Biochemist: Which surface does this minibinder cover on its target, a universal stress protein from Burkholderiaceae?

The target sequence is: MYRNILVALDGSESSQRALEEVLRIGASPDTRVRLVHVLEASALASYPVNYRSQVRDAARRVLDAAQERLRAAGIECESELDETRTPDDTIADALQRCAQRMDADLVVMGTRGRGGLPRLVLGSVAEAFLRHSTCAVLLMRAASQRGAPA

The 91-residue starting binder is: HSESEEEKKIRELHKKLAKKLREKYLVEEIPEGGDAILVVNIEDFVFAMSRSSEDEEDPEKNYSFAIFKKENGKLREPTLEELKEALKLLD

Predicted structure:
């Protein structure tokens, strides 16, 4: 079904659940997978200059570890470390650009949202992404958020 | 005044929409327990589905389904007419 899957990773438990879902779904040879991690430029700029490479290296290691997990399961994928461009540019804006570049038909991301569907509460990144997106989005919660009433 | 007949039609449309969403997006593979929510935007409609393992009372559904209309950046419940429009979008 899905041919172009974008996975948004930030190292959180919920983003690890997103990666695990791709392991469950994406065994097809016709499926393209891209992993993306977005650094906020404003957050990066708050570090002294000689710490910024360490921040980028840590982000790269998150992507490399995720890519290795997929590769060990026989899933070829690409990875991208992206940065927001201006203070007004958001993580969701960067994700939207990446999804458009690859013609994503599914985006998988973690969320800290709560509640059942009648009172759906999205995380800030997911809400902002969905405002302008037309592709399907699979939101993964961390296991500790399970059991909320519907 | 709440009319039972209109409410019944709304329930029937929700069931049809949920079935079509499952079929088109293969949502039957969503993990149980509400851990995953599939969200789809089509035009001004937002469709959402999850699998709940708690207190499922409808023997015909293992899924929770909701549909919203986007209006000025906010989500509201669709009207009966809008539900009919949404059904055509999932065809």
């Amino acid at each position: 079904m899905y041919r172009n899957i974008l996975v948004a990773l930030d190292g959180s438990e919920s983003s690890q659940r997103a990666l695990e879902e791709v392991l469950r779904i994406g065994a097809s040879p016709d499926t393209r997978v891209r992993l993306v991690h977005v650094l906020e430029a404003s957050a990066l700029a708050s570090y002294p200059v000689n710490y910024r490479s360490q921040v980028r290296d840590a982000a790269r290691r998150v992507l490399d570890a995720a890519q290795e997990r997929l590769r060990a399961a026989g899933i070829e994928c690409e990875s991208e470390l992206d940065e927001t461009r201006t203070p007004d540019d958001t993580i969701a804006d960067a994700l939207q650009r990446c999804a458009q570049r690859m013609d994503a038909d599914l985006v998988v991301m973690g969320t800290r949202g709560r509640g059942g569907l009648p009172r759906l509460v999205l995380g800030s990144v997911a809400e902002a992404f969905l405002r302008h997106s037309t592709c399907a989005v699979l939101l993964m919660r961390a296991a500790s958020q399970r059991g909320a009433p519907a | 005044h709440s009319e039972s007949e209109e409410e019944k039609k709304i329930r029937e449309l929700h069931k049809k929409l949920a079935k079509k969403l499952r079929e088109k997006y293969l949502v039957e593979e969503i993990p149980e327990g509400g851990d995953a929510i599939l969200v789809v935007n089509i035009e001004d409609f937002v469709f959402a589905m999850s699998r709940s393992s708690e207190d499922e009372e409808d023997p015909e559904k293992n899924y929770s389904f909701a549909i919203f209309k986007k209006e000025n950046g906010k989500l509201r419940e669709p009207t009966l007419e809008e539900l009919k429009e949404a059904l055509k979008l999932l065809d």

Structural biologist: It covers a largely hydrophobic strand and the helices and loops around it. The binder's first strand pairs with that strand, binder I37 and V39 making backbone hydrogen bonds to target L139 and V137. Just before it, binder D35 forms salt bridges with target R17 and R146, while the binder's third strand rests against target L117. All the structures and outcomes we discuss are computed predictions, with no measured affinities behind them.

Biochemist: Let's compare each binder variant with the best design so far, the parent. Does predicted binding survive I37->K intact?

Structural biologist: No, it weakens greatly. I37 lies against target L120, and with lysine the binder cannot be placed reliably. A charge is probably hard to accommodate in such hydrophobic surroundings.

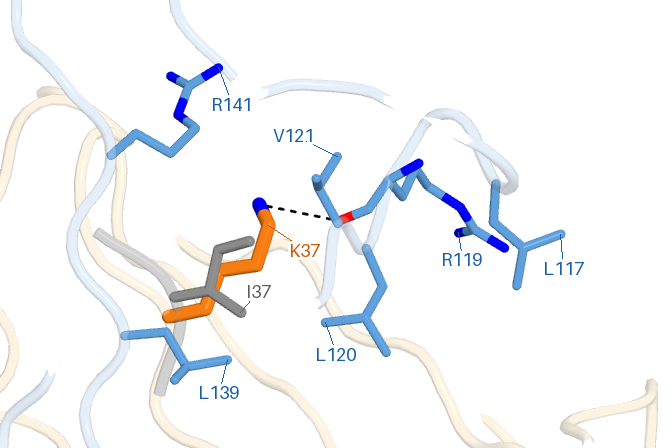
Binder I37->K, with the old side chain gray, the new one orange, and target residues including L120 and L139 blue. Throughout, dashed lines are the polar contacts of just the one model drawn; some don't hold up in repeat predictions, and the text doesn't count them.

Biochemist: Do A36->I and F65->V together weaken predicted binding?

Structural biologist: Yes, they do. In the parent, first-strand A36 sits against target M140, and third-strand F65 only grazes target L117. The variant has no dependable binding arrangement. Isoleucine may be too bulky at 36, but either replacement could be responsible.

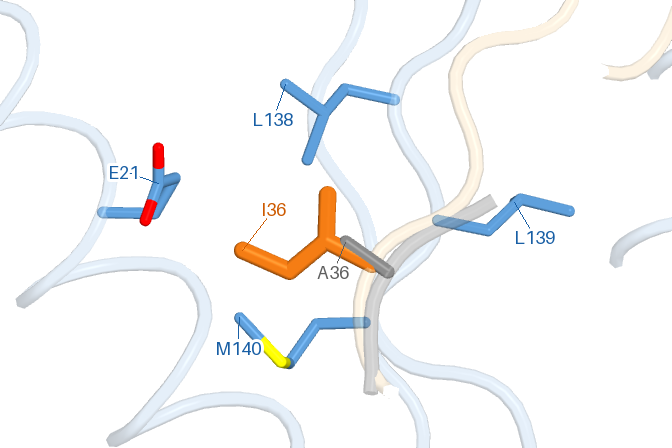
Binder A36->I beside target E21, L138, L139 and M140.

Biochemist: Is the variant with K15->E and E54->D expected to bind worse than the parent?

Structural biologist: No, they're comparable. Position 15 in the first helix and position 54 in a loop make no persistent target contact before or after, which may explain why even a charge reversal is tolerated. The parent stays.

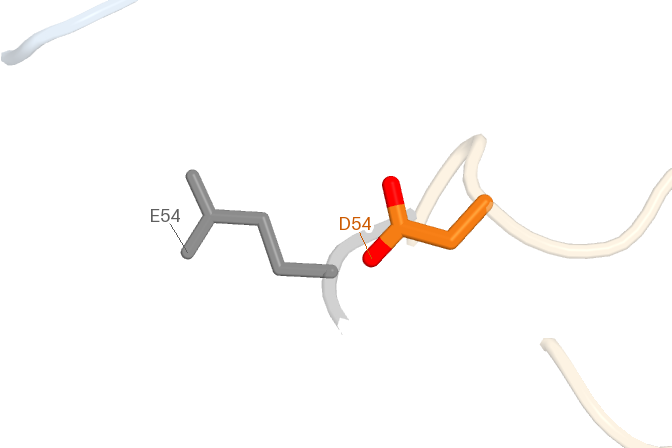
Binder E54->D, with the old binder laid onto the new pose and no target residue close enough to draw.

Biochemist: Up, down, or flat: predicted binding after I37->V with E54->D?

Structural biologist: Flat, so neither is kept. Valine preserves the backbone bond to target L139 and leans on target L117 instead of L120, while position 54 remains out of contact. Like isoleucine, valine is hydrophobic and branched at the beta carbon, a shape that suits strands.

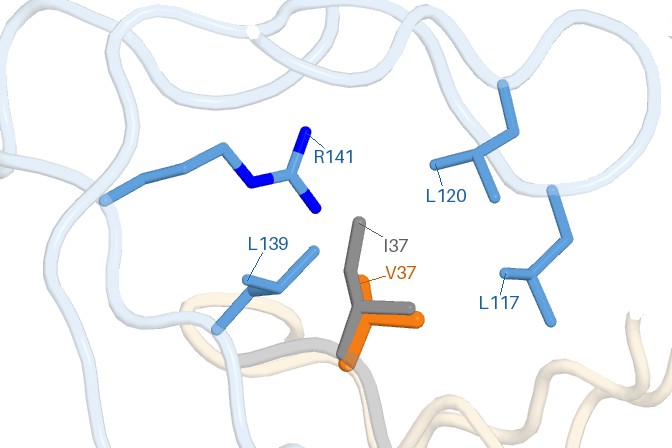
Binder I37->V among target L117, L120, L139 and R141.

Biochemist: Would the I30->F variant be a stronger or a weaker candidate for binding?

Structural biologist: Stronger, the predictions suggest, and it becomes the parent. In the loop before the first strand, I30 merely brushes target R24, whereas F30 settles against target L138. Reaching that hydrophobic surface apparently outweighs a lost hydrogen bond from binder N41 to the backbone of target S133.

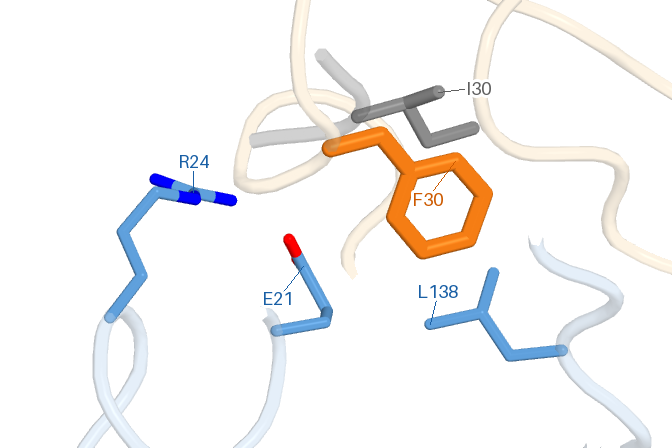
Binder I30->F near target E21, R24 and L138.

Biochemist: Does modelled binding come through Y25->A intact?

Structural biologist: No, it weakens. Y25, in the first helix, rests on target A136 and has a hydrogen bond to target Y2 involving backbone. Alanine keeps only a faint contact with that Y2, so the large ring probably helps seat the helix.

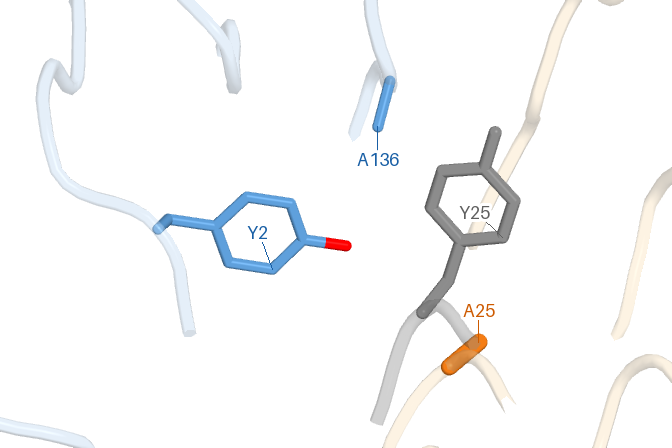
Binder Y25->A beside target Y2 and A136.

Biochemist: Does Y25->V with V39->Y weaken binding in the predictions?

Structural biologist: Yes, it does. V25 loses hold of target Y2 and A136. Y39 keeps the strand pairing and the contacts with target L130 and L139, adding L122, but binder V40 and A66 lose their packing. Removing the ring at 25 could explain the decline, so tyrosine at 39 can't be judged separately.

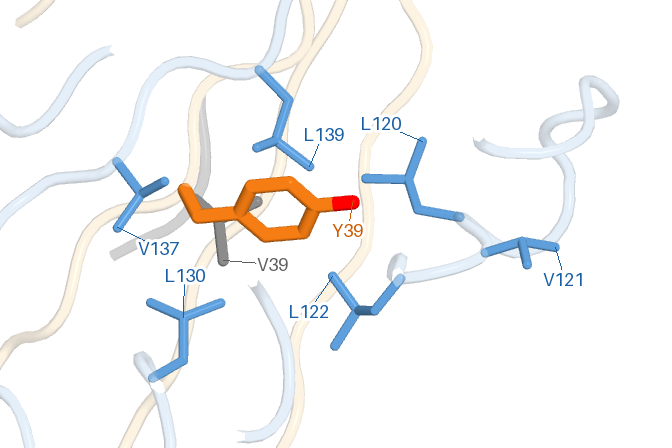
Binder V39->Y among target L122, L130, V137 and L139.

Biochemist: Is the A36->R variant predicted to bind worse than the parent?

Structural biologist: Yes, far worse. The methyl group of A36 nestles against target L138 and M140, and arginine leaves no convincing model of the complex. Taken with the earlier isoleucine variant, this suggests little room here, especially for a charge.

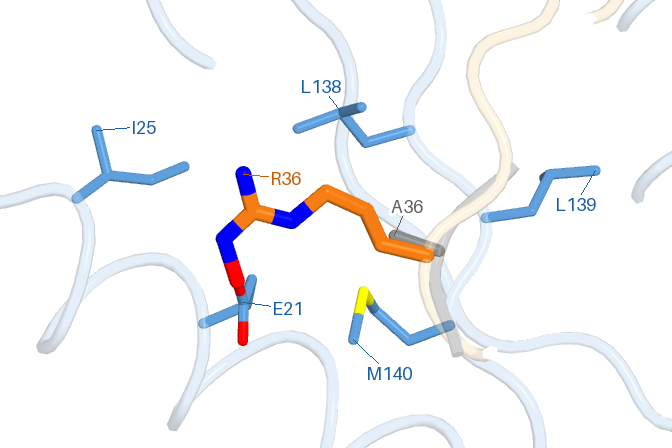
Binder A36->R near target E21, I25, L138 and M140.

Biochemist: Is computed binding up, down, or flat after I37->M?

Structural biologist: Down. Methionine keeps the backbone bond to target L139 and touches that residue, but gives up isoleucine's contacts with target L120 and R141. Since valine is tolerated, I infer that beta branching matters here as well as hydrophobicity.

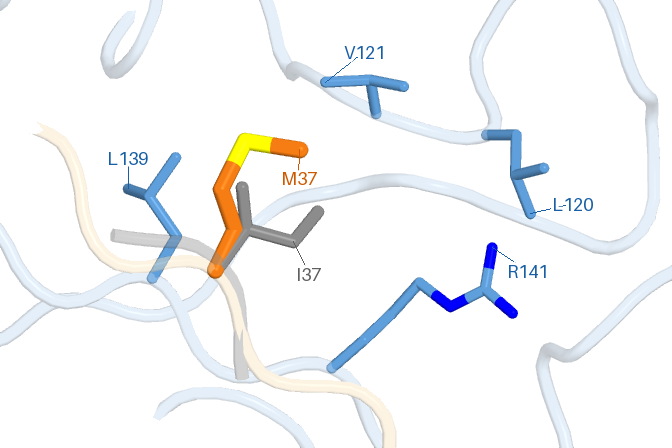
Binder I37->M among target L120, V121, L139 and R141.

Biochemist: Would E29->D with P31->S make a stronger or a weaker candidate?

Structural biologist: Much stronger in the predictions, and both loop replacements carry forward. D29 retains the backbone hydrogen bond to target R24. P31 lies against target E21 and R24, whereas serine hydrogen bonds to that glutamate through both backbone and side chain. Proline has neither an amide hydrogen nor a hydroxyl to donate, so this is a plausible explanation, although D29 may share the credit.

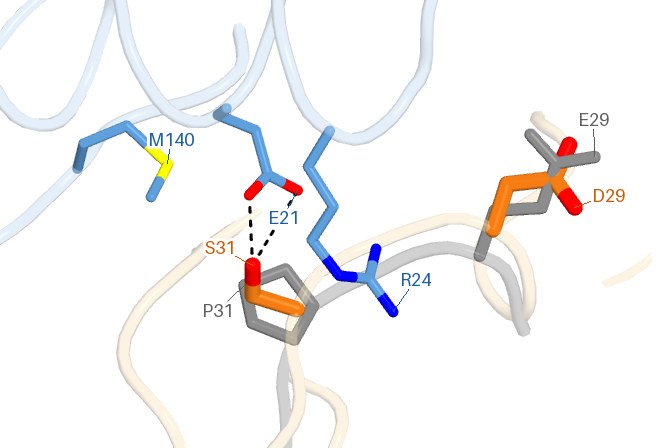
Binder P31->S and E29->D near target E21, R24 and M140.

Biochemist: Does predicted binding survive D35->T with I37->V?

Structural biologist: Yes, intact, though the parent stays. Threonine gives up the salt bridges to target R17 and R146, and valine loses packing against target L120 and R141. The backbone bonds to target R141 and L139 persist, and may matter more than those side-chain contacts.

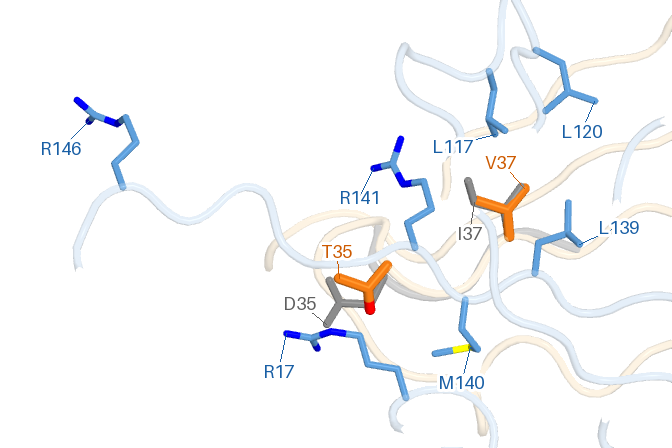
Binder I37->V and D35->T near target R17, L120, L139, R141 and R146.

Biochemist: Do F30->Y and S64->T weaken modelled binding?

Structural biologist: Yes, they do. In this parent, F30 touches target Y2, I25 and L138, but tyrosine keeps only L138. Position 64, in the third strand, meets target L117 either way. The ring's added hydroxyl may fit the hydrophobic patch poorly, though its effect isn't isolated.

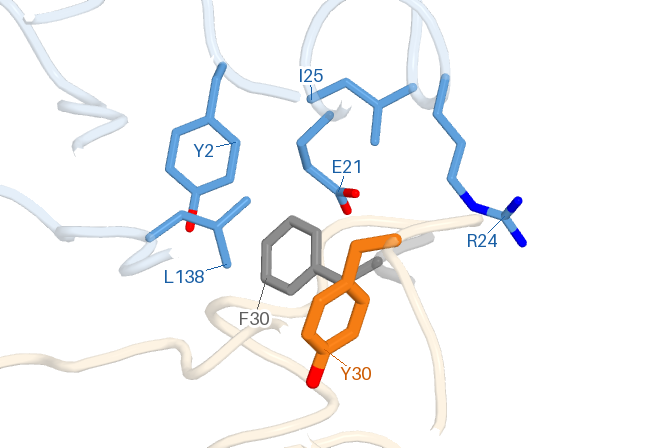
Binder F30->Y beside target Y2, I25 and L138.

Biochemist: Is the variant with D35->E and K70->F worse than the parent in predicted binding?

Structural biologist: No, it's better, and it becomes the parent. E35 keeps aspartate's salt bridges to target R17 and R146 and its backbone bond to target R141. On the third strand, K70 hardly reaches target R131, while F70 lies against target E127. Glutamate's longer reach, the new ring contact, or both could help.

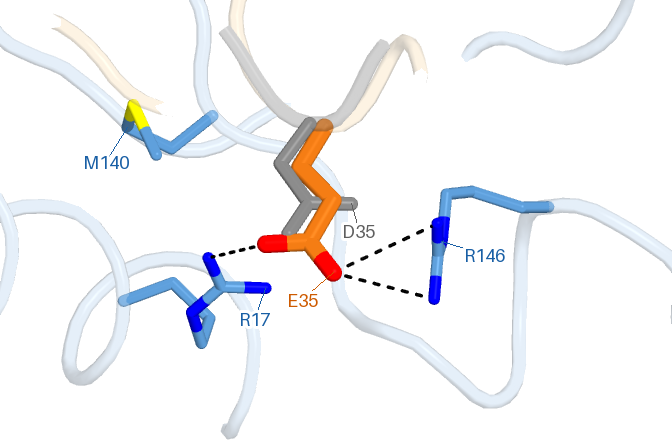
Binder D35->E near target R17, M140 and R146.

Biochemist: Up, down, or flat: expected binding after E35->D with A48->V?

Structural biologist: Down. Aspartate keeps the same partners as glutamate. Second-strand A48 skims target L117 and L120, while valine makes no lasting contact. Elsewhere, binder V39, N41 and A66 lose packing against target L139, L130 and L117, respectively. The binder may sit differently, but I can't assign that to either replacement.

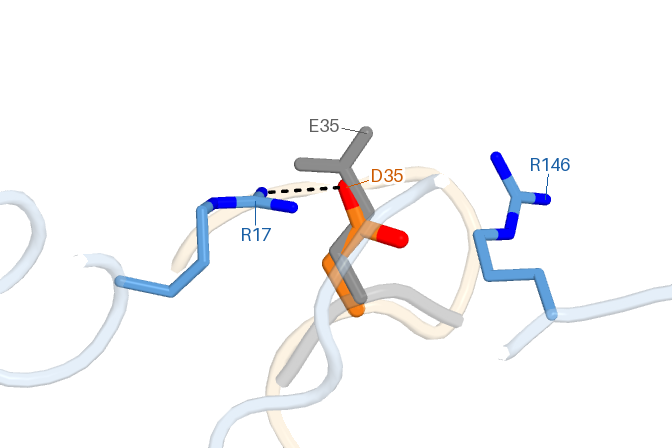
Binder E35->D beside target R17 and R146.

Biochemist: Would S31->P with S64->E be a stronger or a weaker candidate?

Structural biologist: Neither; it is predicted to be equivalent, so the parent stays. Proline trades the hydrogen bonds to target E21 for simple packing. Where S64 only grazes target L117, glutamate contacts target G116 and L117 and hydrogen bonds to the latter's backbone. A gain may offset a loss, or serine at 31 may matter less than it seemed.

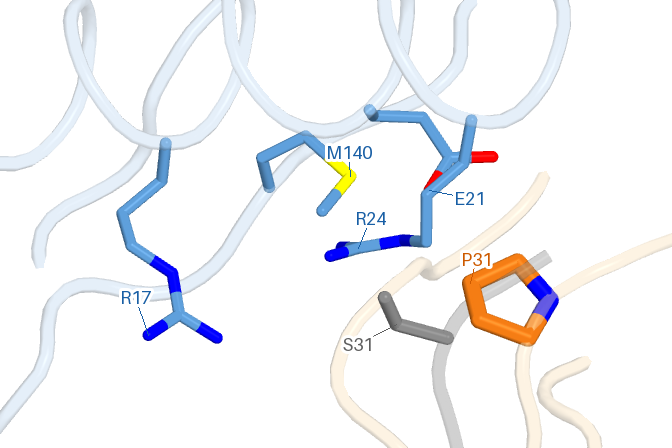
Binder S31->P near target R17, E21, R24 and M140.

Biochemist: Does computed binding survive Y25->R with A66->V intact?

Structural biologist: No, it weakens sharply. Arginine loses tyrosine's contacts with target Y2 and A136, while third-strand position 66 touches target L117 as either residue. Every variant lacking Y25 fares worse, which points toward the missing ring, although valine's added bulk may contribute.

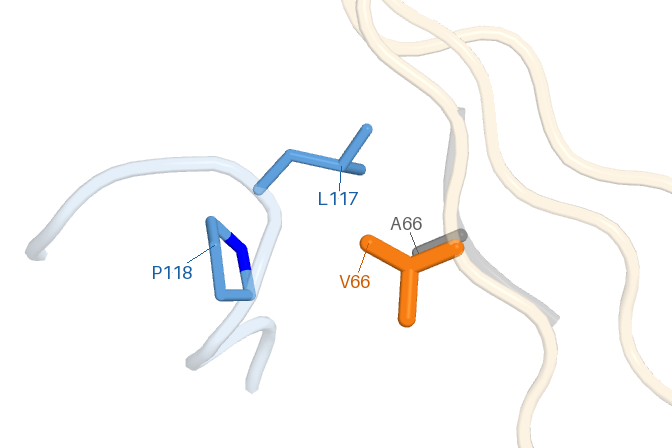
Binder A66->V beside target L117 and P118.

Biochemist: Do the loop replacements G34->Y and E35->Q weaken binding?

Structural biologist: No, predicted binding looks unaffected, and neither is kept. Tyrosine loses glycine's backbone hydrogen bond to target R141. Glutamine keeps its own backbone bond to that residue, and exchanges the salt bridges for a hydrogen bond to target R17. Again, a negative charge at 35 seems dispensable.

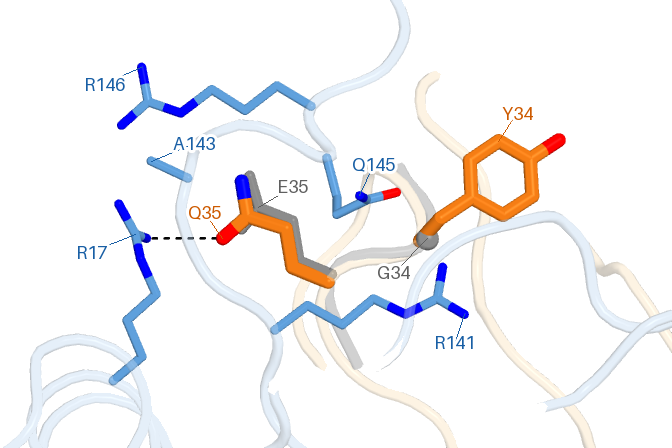
Binder E35->Q and G34->Y near target R17, R141 and R146.

Biochemist: Is the R51->E variant expected to bind worse than the parent?

Structural biologist: No, they're comparable, and R51 stays. This second-strand arginine comes near target R24 in an earlier parent, so reversing its charge might relieve repulsion. But neither arginine nor glutamate holds a consistent target contact here, which may be why it matters little.

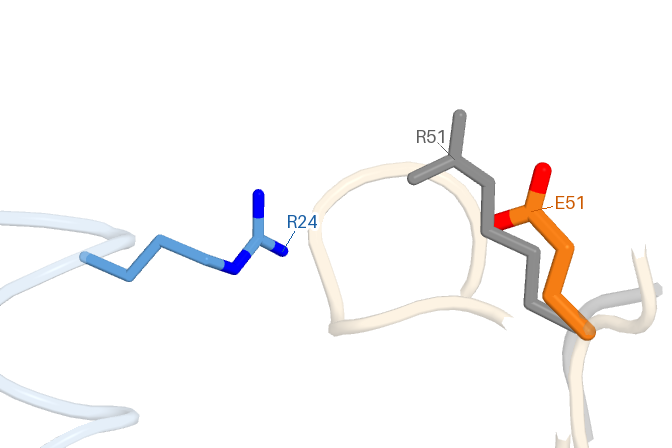
Binder R51->E with target R24.

Biochemist: Which design ranks best overall?

Structural biologist: The one carrying E29->D, I30->F, P31->S, D35->E and K70->F. It is predicted to bind far better than the start, with a confidently modelled interface.

Its sequence is: HSESEEEKKIRELHKKLAKKLREKYLVEDFSEGGEAILVVNIEDFVFAMSRSSEDEEDPEKNYSFAIFKFENGKLREPTLEELKEALKLLD

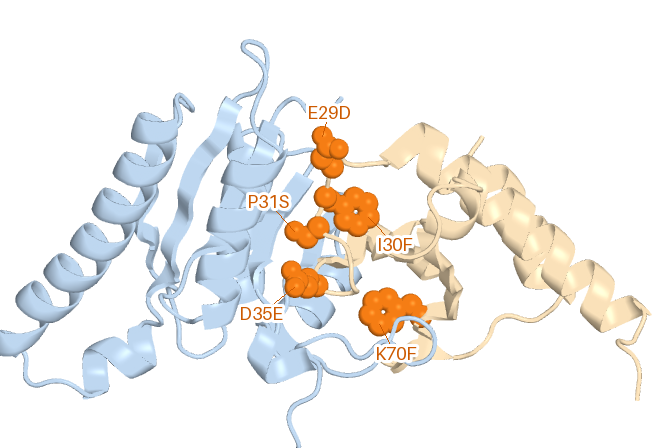
The whole final complex, with the target pale blue, the binder pale orange, and side chains that differ from the start as orange spheres.

Biochemist: So what does this target want from a binder?

Structural biologist: The predictions favor a hydrophobic strand at binder positions 36 to 40, paired with the backbone of target V137 and L139. They favor small alanine at 36, against target L138 and M140, and beta-branched isoleucine or valine at 37. Aromatic side chains support that strand: tyrosine at binder 25 for target Y2 and A136, and phenylalanine at binder 30 for target L138, the only gain traced to a single replacement.

Around this core, they favor binder D29 with S31, which hydrogen bonds to target E21, and binder E35 with F70, each supported as a pair. At binder 35, the backbone bond to target R141 persists through every replacement, while the charge appears optional.

They argue against long or positively charged side chains at binder 36 and 37, and against removing the ring at 25. Less certainly, because other replacements accompany them, they also disfavor isoleucine at 36 and tyrosine at 30.